The target is a mechanosensitive ion channel from Methanoculleus, possibly a single domain of it.

Target sequence: MVTLPNSKVSSSVIVNYALPDVKLKIKIPISAAYGSDIKRVKEILIEIGCEAAARSKYVLSDPAPSAYFLEFGASSLDFMLIIWARAFNLAWDVQDYVNTRVYERFAEEGIEIPFPQMDVHMRE

Starting minibinder: DSEELEKELKKANLSDEEKKFAREVFKKLMKKYAGAIERLKNAKTKDEKSDIRKKIMKQASKYLKKIEEENGKEEAVIVVFRGFARYLKKEAQ

The two are predicted to dock like this:
């Protein structure tokens, strides 16, 4: 399940066409396996966010991307990458790009993508 | 250094014109951030190096975004960004 949004609010669309400097926050959840280097994961997320901004007219470089370690999840270390944009209609394209780059960079850096812990009671 | 950029250029499907553009922009980044790169090289802790790298990358993103908007060479700009990120990581080791 995704926390998609309530995407689109009529006023957002109007603001996007009528007002300069509208800044919209895109939140992209990212998970890494337990044992991962939290500081390095955050650095990688920031680099990917900056890359996304450099390549897109609609993804902003200011505010700059932010990365947060949110919590110790059930099967993963859970992070949030925050990127700012002028239009929410590109959120899926940005999320797709970021997720693809995370997959590539995690593989390159030896960071494991988490495996869900579902029904591991066979030895209990 | 151009070694890290050349690695990214070999992965990319860029024209010779785009490769030349990427090399020129990379040189501008090196000059623009020479002071910050020197601070990165001289930093004594991993935390300092990480902070300096993140700051440089955020600033480079803004600069490269303007270059892309002015020239429209999106793929070349991505290659420059990736090469610069590799360069900074190497200098931080």
């Amino acid at each position: 399940m995704v926390t998609l949004p309530n995407s689109k609010v009529s006023s957002s669309v109007i603001v996007n066409y009528a007002l300069p400097d509208v800044k919209l926050k895109i939140k992209i959840p990212i998970s890494a396996a337990y044992g991962s280097d939290i500081k390095r994961v955050k650095e990688i997320l920031i680099e990917i966010g900056c890359e996304a901004a450099a390549r897109s007219k609609y993804v902003l470089s200011d505010p700059a991307p932010s990365a947060y370690f949110l919590e110790f999840g059930a099967s993963s270390l859970d992070f949030m990458l925050i990127i700012w944009a002028r239009a929410f209609n590109l959120a899926w394209d940005v999320q797709d790009y970021v997720n693809t780059r995370v997959y590539e960079r995690f593989a390159e850096e030896g960071i494991e993508i988490p495996f869900p812990q579902m029904d591991v009671h066979m030895r209990e | 250094d151009s070694e890290e950029l050349e690695k990214e250029l070999k992965k990319a499907n860029l024209s010779d014109e785009e490769k030349k553009f990427a090399r020129e922009v990379f040189k501008k980044l090196m000059k623009k951030y020479a002071g910050a790169i020197e601070r990165l090289k001289n930093a004594k802790t991993k935390d300092e190096k990480s902070d300096i790298r993140k700051k440089i990358m955020k600033q480079a993103s803004k600069y490269l975004k303007k270059i892309e908007e002015e020239n429209g060479k999106e793929e070349a700009v991505i290659v420059v960004f990736r090469g610069f990120a590799r360069y900074l990581k190497k200098e931080a080791q």

All structures and binding effects described here are computed predictions, and none has been measured.

What does M57V/K62R/I78A/R82Q do to the starting binder? The mutant is less likely to bind, by the model, and the start remains the current lead. In helix 3, M57 grazes target C50 and K62 rests on target S61. In helix 4, I78 lies against target R55, while R82 forms a salt bridge with target E51 and a hydrogen bond with target Y97. Glutamine cannot supply that charge, a plausible cost, but the mutant has no reliable pose to check.

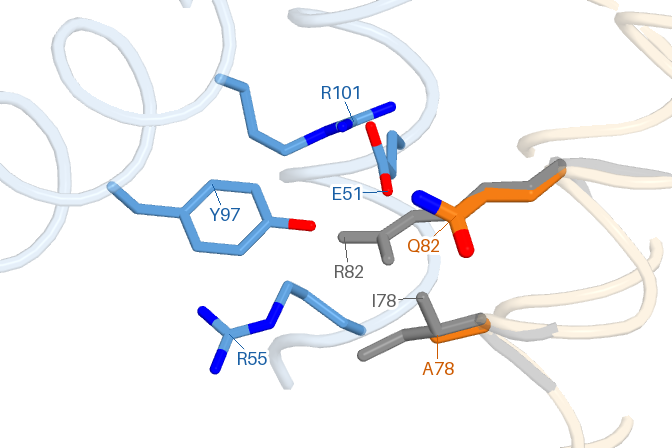
R82Q and I78A, overlaid on the earlier pose near target E51, R55, Y97 and R101, with old side chains gray, new ones orange and target residues blue. The close-ups each come from a single predicted structure, whose polar contacts are dashed; the text goes by what most predictions agree on, which may be fewer bonds.

How does K58R/I78A compare with the start? Predicted affinity increases greatly, and this mutant becomes the current lead. In helix 3, K58 lay against target C50 and A64; R58 keeps A64 and hydrogen-bonds to the backbone of target P65. A78 still touches target R55, which gains a salt bridge from binder E75 and contact with binder E68, although binder K89 loses its bridge to target E109. Arginine's reach and the room left by alanine may both help.

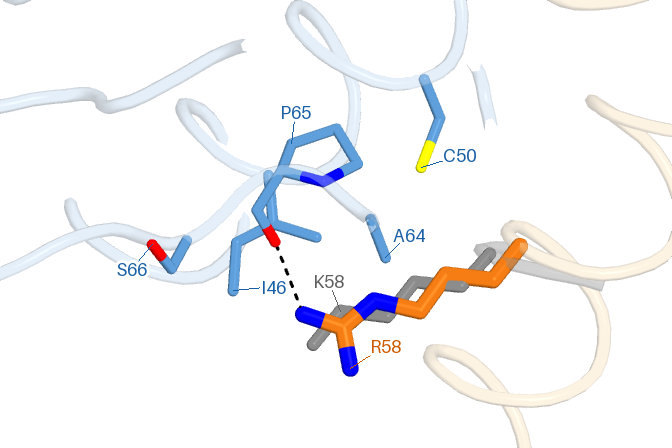
K58R beside target I46, C50, A64, P65 and S66.

What follows from K89R, in helix 4? It is predicted to boost binding and is carried forward. K89 lay against target R40, one positive charge beside another. R89 instead forms a salt bridge with target E47. It is near the positive target R105, but the new pairing apparently outweighs that repulsion.

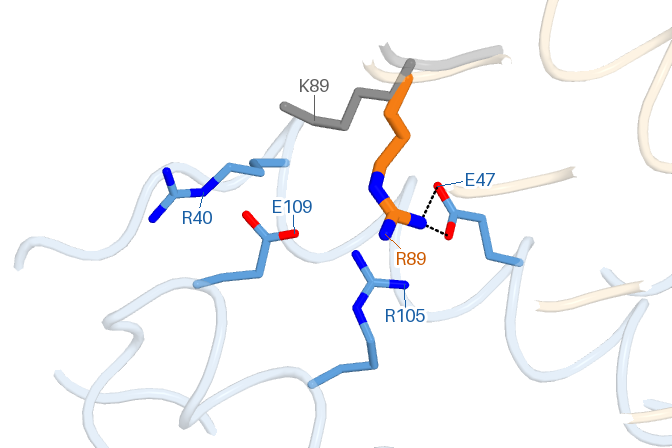
K89R with target R40, E47, R105 and E109.

How does K62E/F81M fare? It is predicted to destabilize the complex severely and is dropped. E62 still touches target S61, and M81 covers target C50 and E51 as the ring did, but binder R82 loses its salt bridge to E51. A flexible methionine may support this patch less well than phenylalanine, though the charge reversal at 62 could also be responsible.

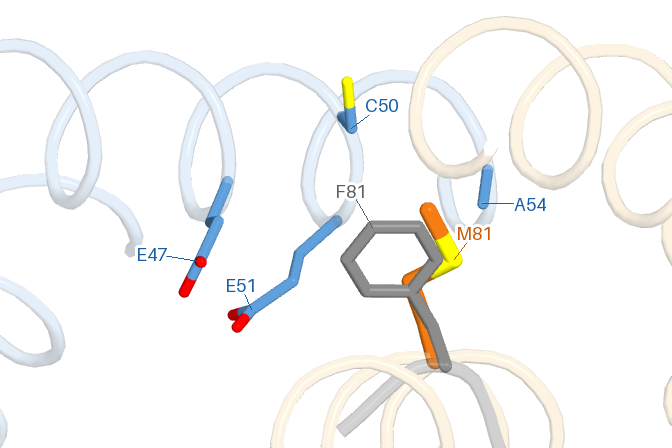
F81M with target E47, C50, E51 and A54.

What is the effect of K46I/E74Y? This mutant scores far below the current lead. Binder K46 only brushed target K39, and I46 finds no stable partner. In helix 4, Y74 stays against target R55 but lacks glutamate's salt bridge. These modest contact changes do not readily explain so large a drop.

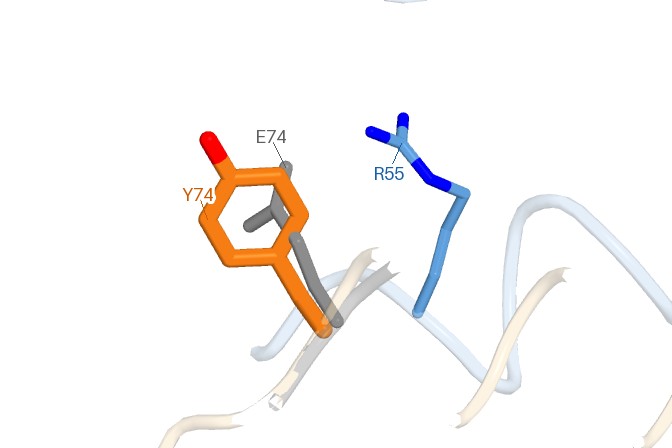
E74Y beside target R55.

What does M57L do alone? Predicted affinity is essentially unchanged, so the current lead stays. Both side chains rest on target E47 from helix 3, suggesting that either of these similarly sized hydrophobic residues can fill the space.

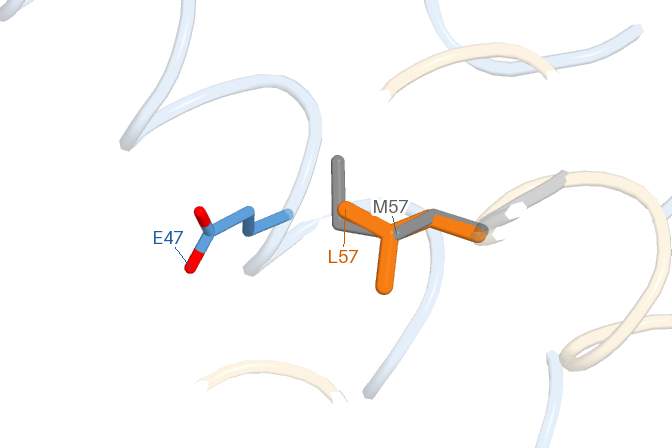
M57L beside target E47.

How does E68V/A78G compare? It scores level with the current lead and is not kept. In helix 3, V68 retains glutamate's contact with target R55 but not with target K57, while G78 hardly reaches R55. Binder E74 loses its bridge to R55, and binder F81 replaces V77 against target A54. This edge of the interface seems to tolerate some rearrangement.

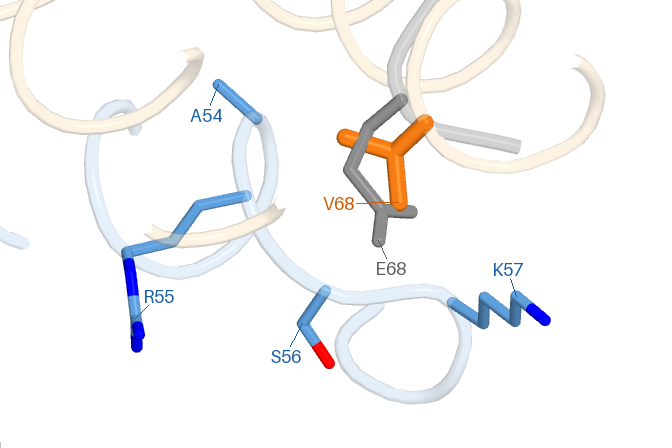
E68V with target A54, R55, S56 and K57.

What happens with S50E/R53Q/K65R/E74L? Predicted affinity decreases sharply, and the mutant is discarded. In the current lead, S50 hydrogen-bonds to target E43, R53 bridges target E43 and E47, K65 bonds to the backbone of target A53, S56 and V59, and E74 pairs with target R55. The mutant cannot be placed with confidence. Adding an acid and removing a base beside two target glutamates is a likely liability, but no single mutation can be blamed.

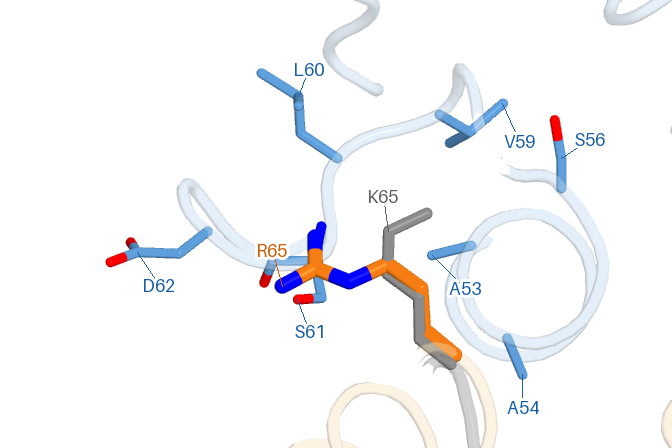
K65R overlaid on the earlier pose, near target A53, S56, V59 and S61.

What about E68D/V77I? The mutant is about as likely to bind as the current lead, by the model, and is set aside. The shorter D68 gives up glutamate's packing on target R55 and K57, only skimming that region. In helix 4, the larger I77 adds R55 to valine's contact with target A54. The loss and gain may cancel, or both may be minor.

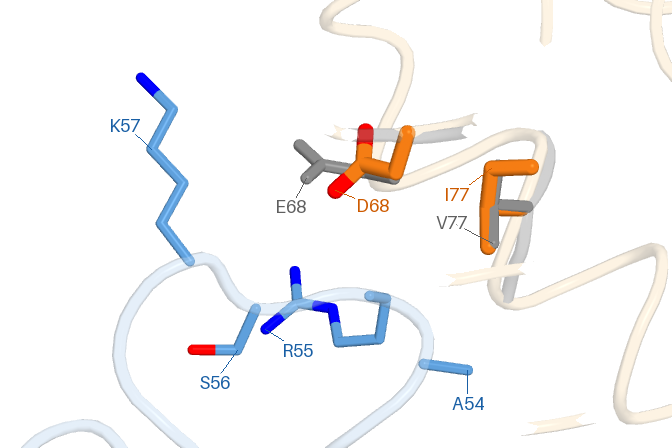
E68D and V77I with target A54, R55, S56 and K57.

How does the complex respond to K65H? Its predicted stability hardly moves, and K65 stays. Histidine keeps lysine's hydrogen bonds to the backbone of target A53, S56 and V59, where a target helix turns into a loop, and also leans on target K57. Since histidine is mostly uncharged, hydrogen bonding probably matters more here than charge.

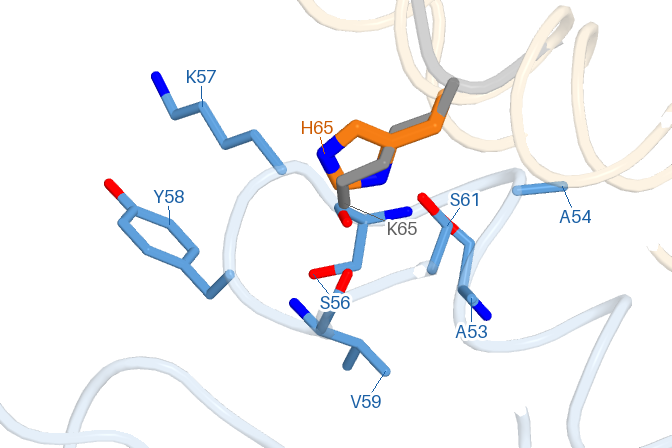
K65H among target A53, S56, K57 and V59.

What does E74A do? It is predicted to leave binding much as it is, and is not adopted. Alanine still touches target R55 but cannot form a salt bridge. That bridge therefore looks dispensable, and its loss alone is unlikely to explain the drop with K46I/E74Y.

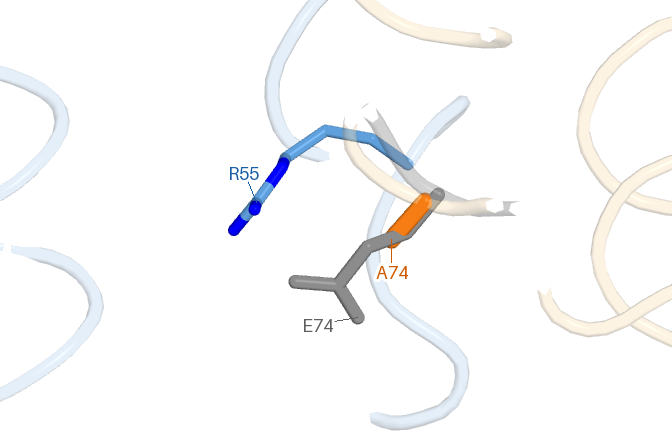
E74A beside target R55.

What is the result of K65I? It is predicted to diminish binding drastically, so the current lead stands. No dependable pose emerges. Isoleucine's side chain cannot donate the hydrogen bonds that lysine makes to target A53, S56 and V59, and it probably leaves their backbone oxygens covered but without a partner.

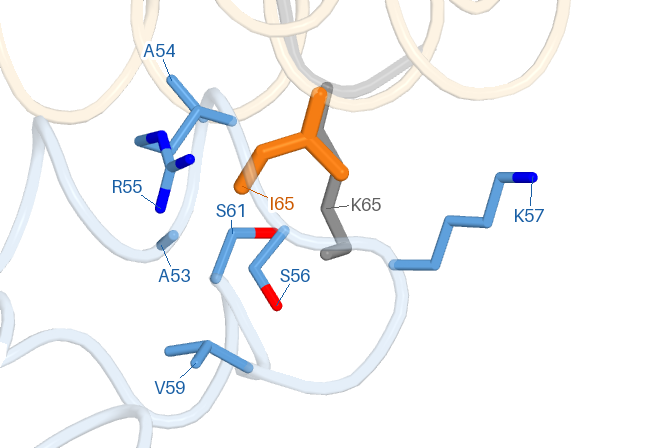
K65I overlaid on the earlier pose, near target A53, S56, K57 and V59.

How does K54I/M57L/K65H/E68T, all in helix 3, perform? It scores above the current lead and replaces it. I54 adds target E43 to lysine's contact with the hydrophobic target I46. L57 stays on target E47, and H65 preserves the backbone bonds while touching target K57 and S61. T68 keeps target R55, trades K57 for S56 and hydrogen-bonds to the backbone of target A54, though binder S61 loses its own bond there. M57L and K65H were each neutral alone, so the gain may come from I54, T68 or the combination.

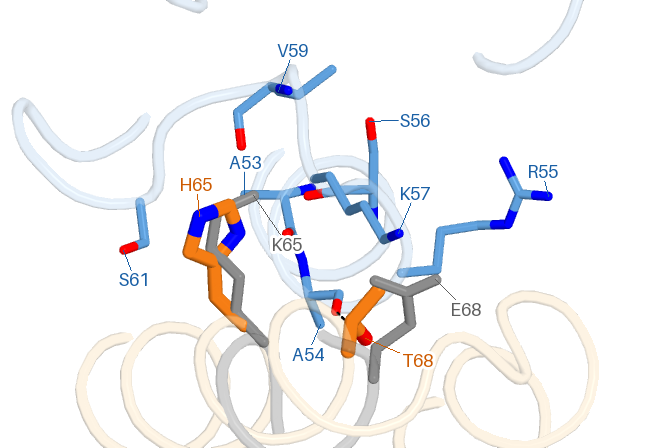
K65H and E68T along target A53 to K57, V59 and S61.

What does the reversal H65K do in this setting? Predicted affinity holds steady, and H65 is retained. Lysine bonds to the backbone of target S56, K57 and V59, rather than A53, S56 and V59. The two donors again appear interchangeable.

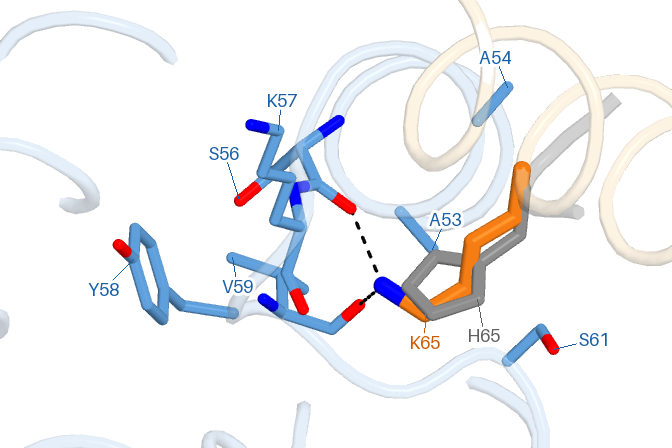
H65K among target A53, S56, K57 and V59.

Where does R58H/L64N/E74L/F81L rank? It scores below the current lead and is dropped. H58 keeps target A64 but moves arginine's backbone bond from target P65 to target S61. In helix 3, polar N64 largely loses leucine's contact with target A54. L74 scarcely meets target R55, while L81 still covers target C50 and E51. Looser packing may be the cost, but the four effects cannot be separated.

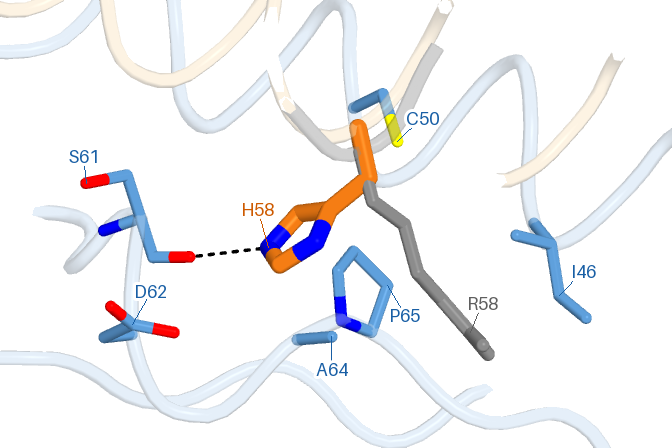
R58H with target C50, S61, A64 and P65.

What comes of E74N/V77G/F81W/A85M, all in helix 4? The mutant is far less likely to bind, by the model, and is not kept. N74 stays on target R55, but G77 gives up most of valine's contact with target A54 and R55. W81 spreads beyond target C50 and E51 to E47 and A54, and M85 presses on target E47 and R105, where alanine made little contact. Binder R89 swaps its bridge from target E47 to E109, and binder I54 leaves target I46. The added bulk may displace useful contacts, and glycine may weaken the helix.

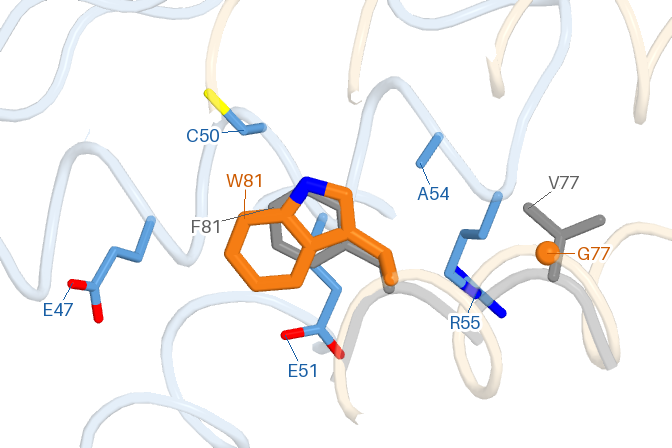
F81W and V77G with target E47, C50, E51, A54 and R55.

What is the effect of H65T? The mutant scores about the same as the current lead, which stays. Threonine keeps the backbone bond to target A53, loses those to S56 and V59, and bonds to target S61. It is branched like isoleucine, so its hydroxyl is probably why it is tolerated.

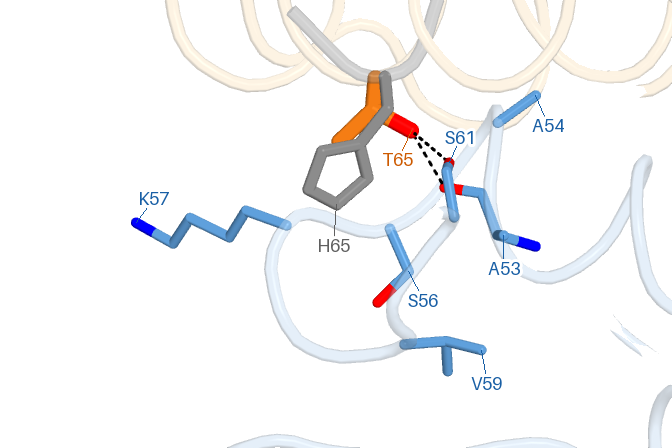
H65T among target A53, S56, V59 and S61.

The best design overall carries K54I/M57L/K58R/K65H/E68T/I78A/K89R. It scores far above the start and has a confidently predicted interface.

Final sequence: DSEELEKELKKANLSDEEKKFAREVFKKLMKKYAGAIERLKNAKTKDEKSDIRIKILRQASKYLHKITEENGKEEAVAVVFRGFARYLRKEAQ

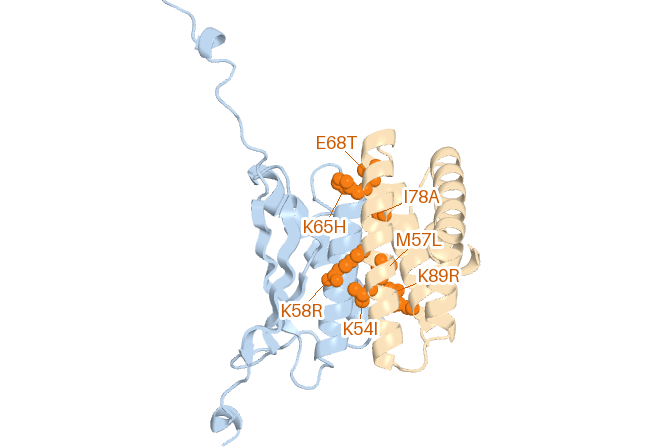
The whole final complex, with the target pale blue, the binder pale orange and side chains that differ from the start as orange spheres.

The predictions favor a binder whose helices 3 and 4 meet the target's acids with arginines: R53 at target E43 and E47, R82 at target E51, and R89 at target E47, with only the last tested alone. They also favor hydrogen-bond donors facing the target's backbone. Lysine, histidine or threonine serves at binder position 65, and R58 and T68 each arrived in an improved mutant. The favored packing puts I54 on target I46, leucine or methionine at 57 on target E47, F81 on target C50 and E51, L64 and V77 on target A54, and a small A78 beside target R55. A charge at binder position 74 appears optional.

The clearest thing to avoid is a purely hydrophobic side chain such as isoleucine at binder position 65. Replacing F81, removing R53 or R82, and crowding target E47 also look risky, although the predictions test these only alongside other mutations.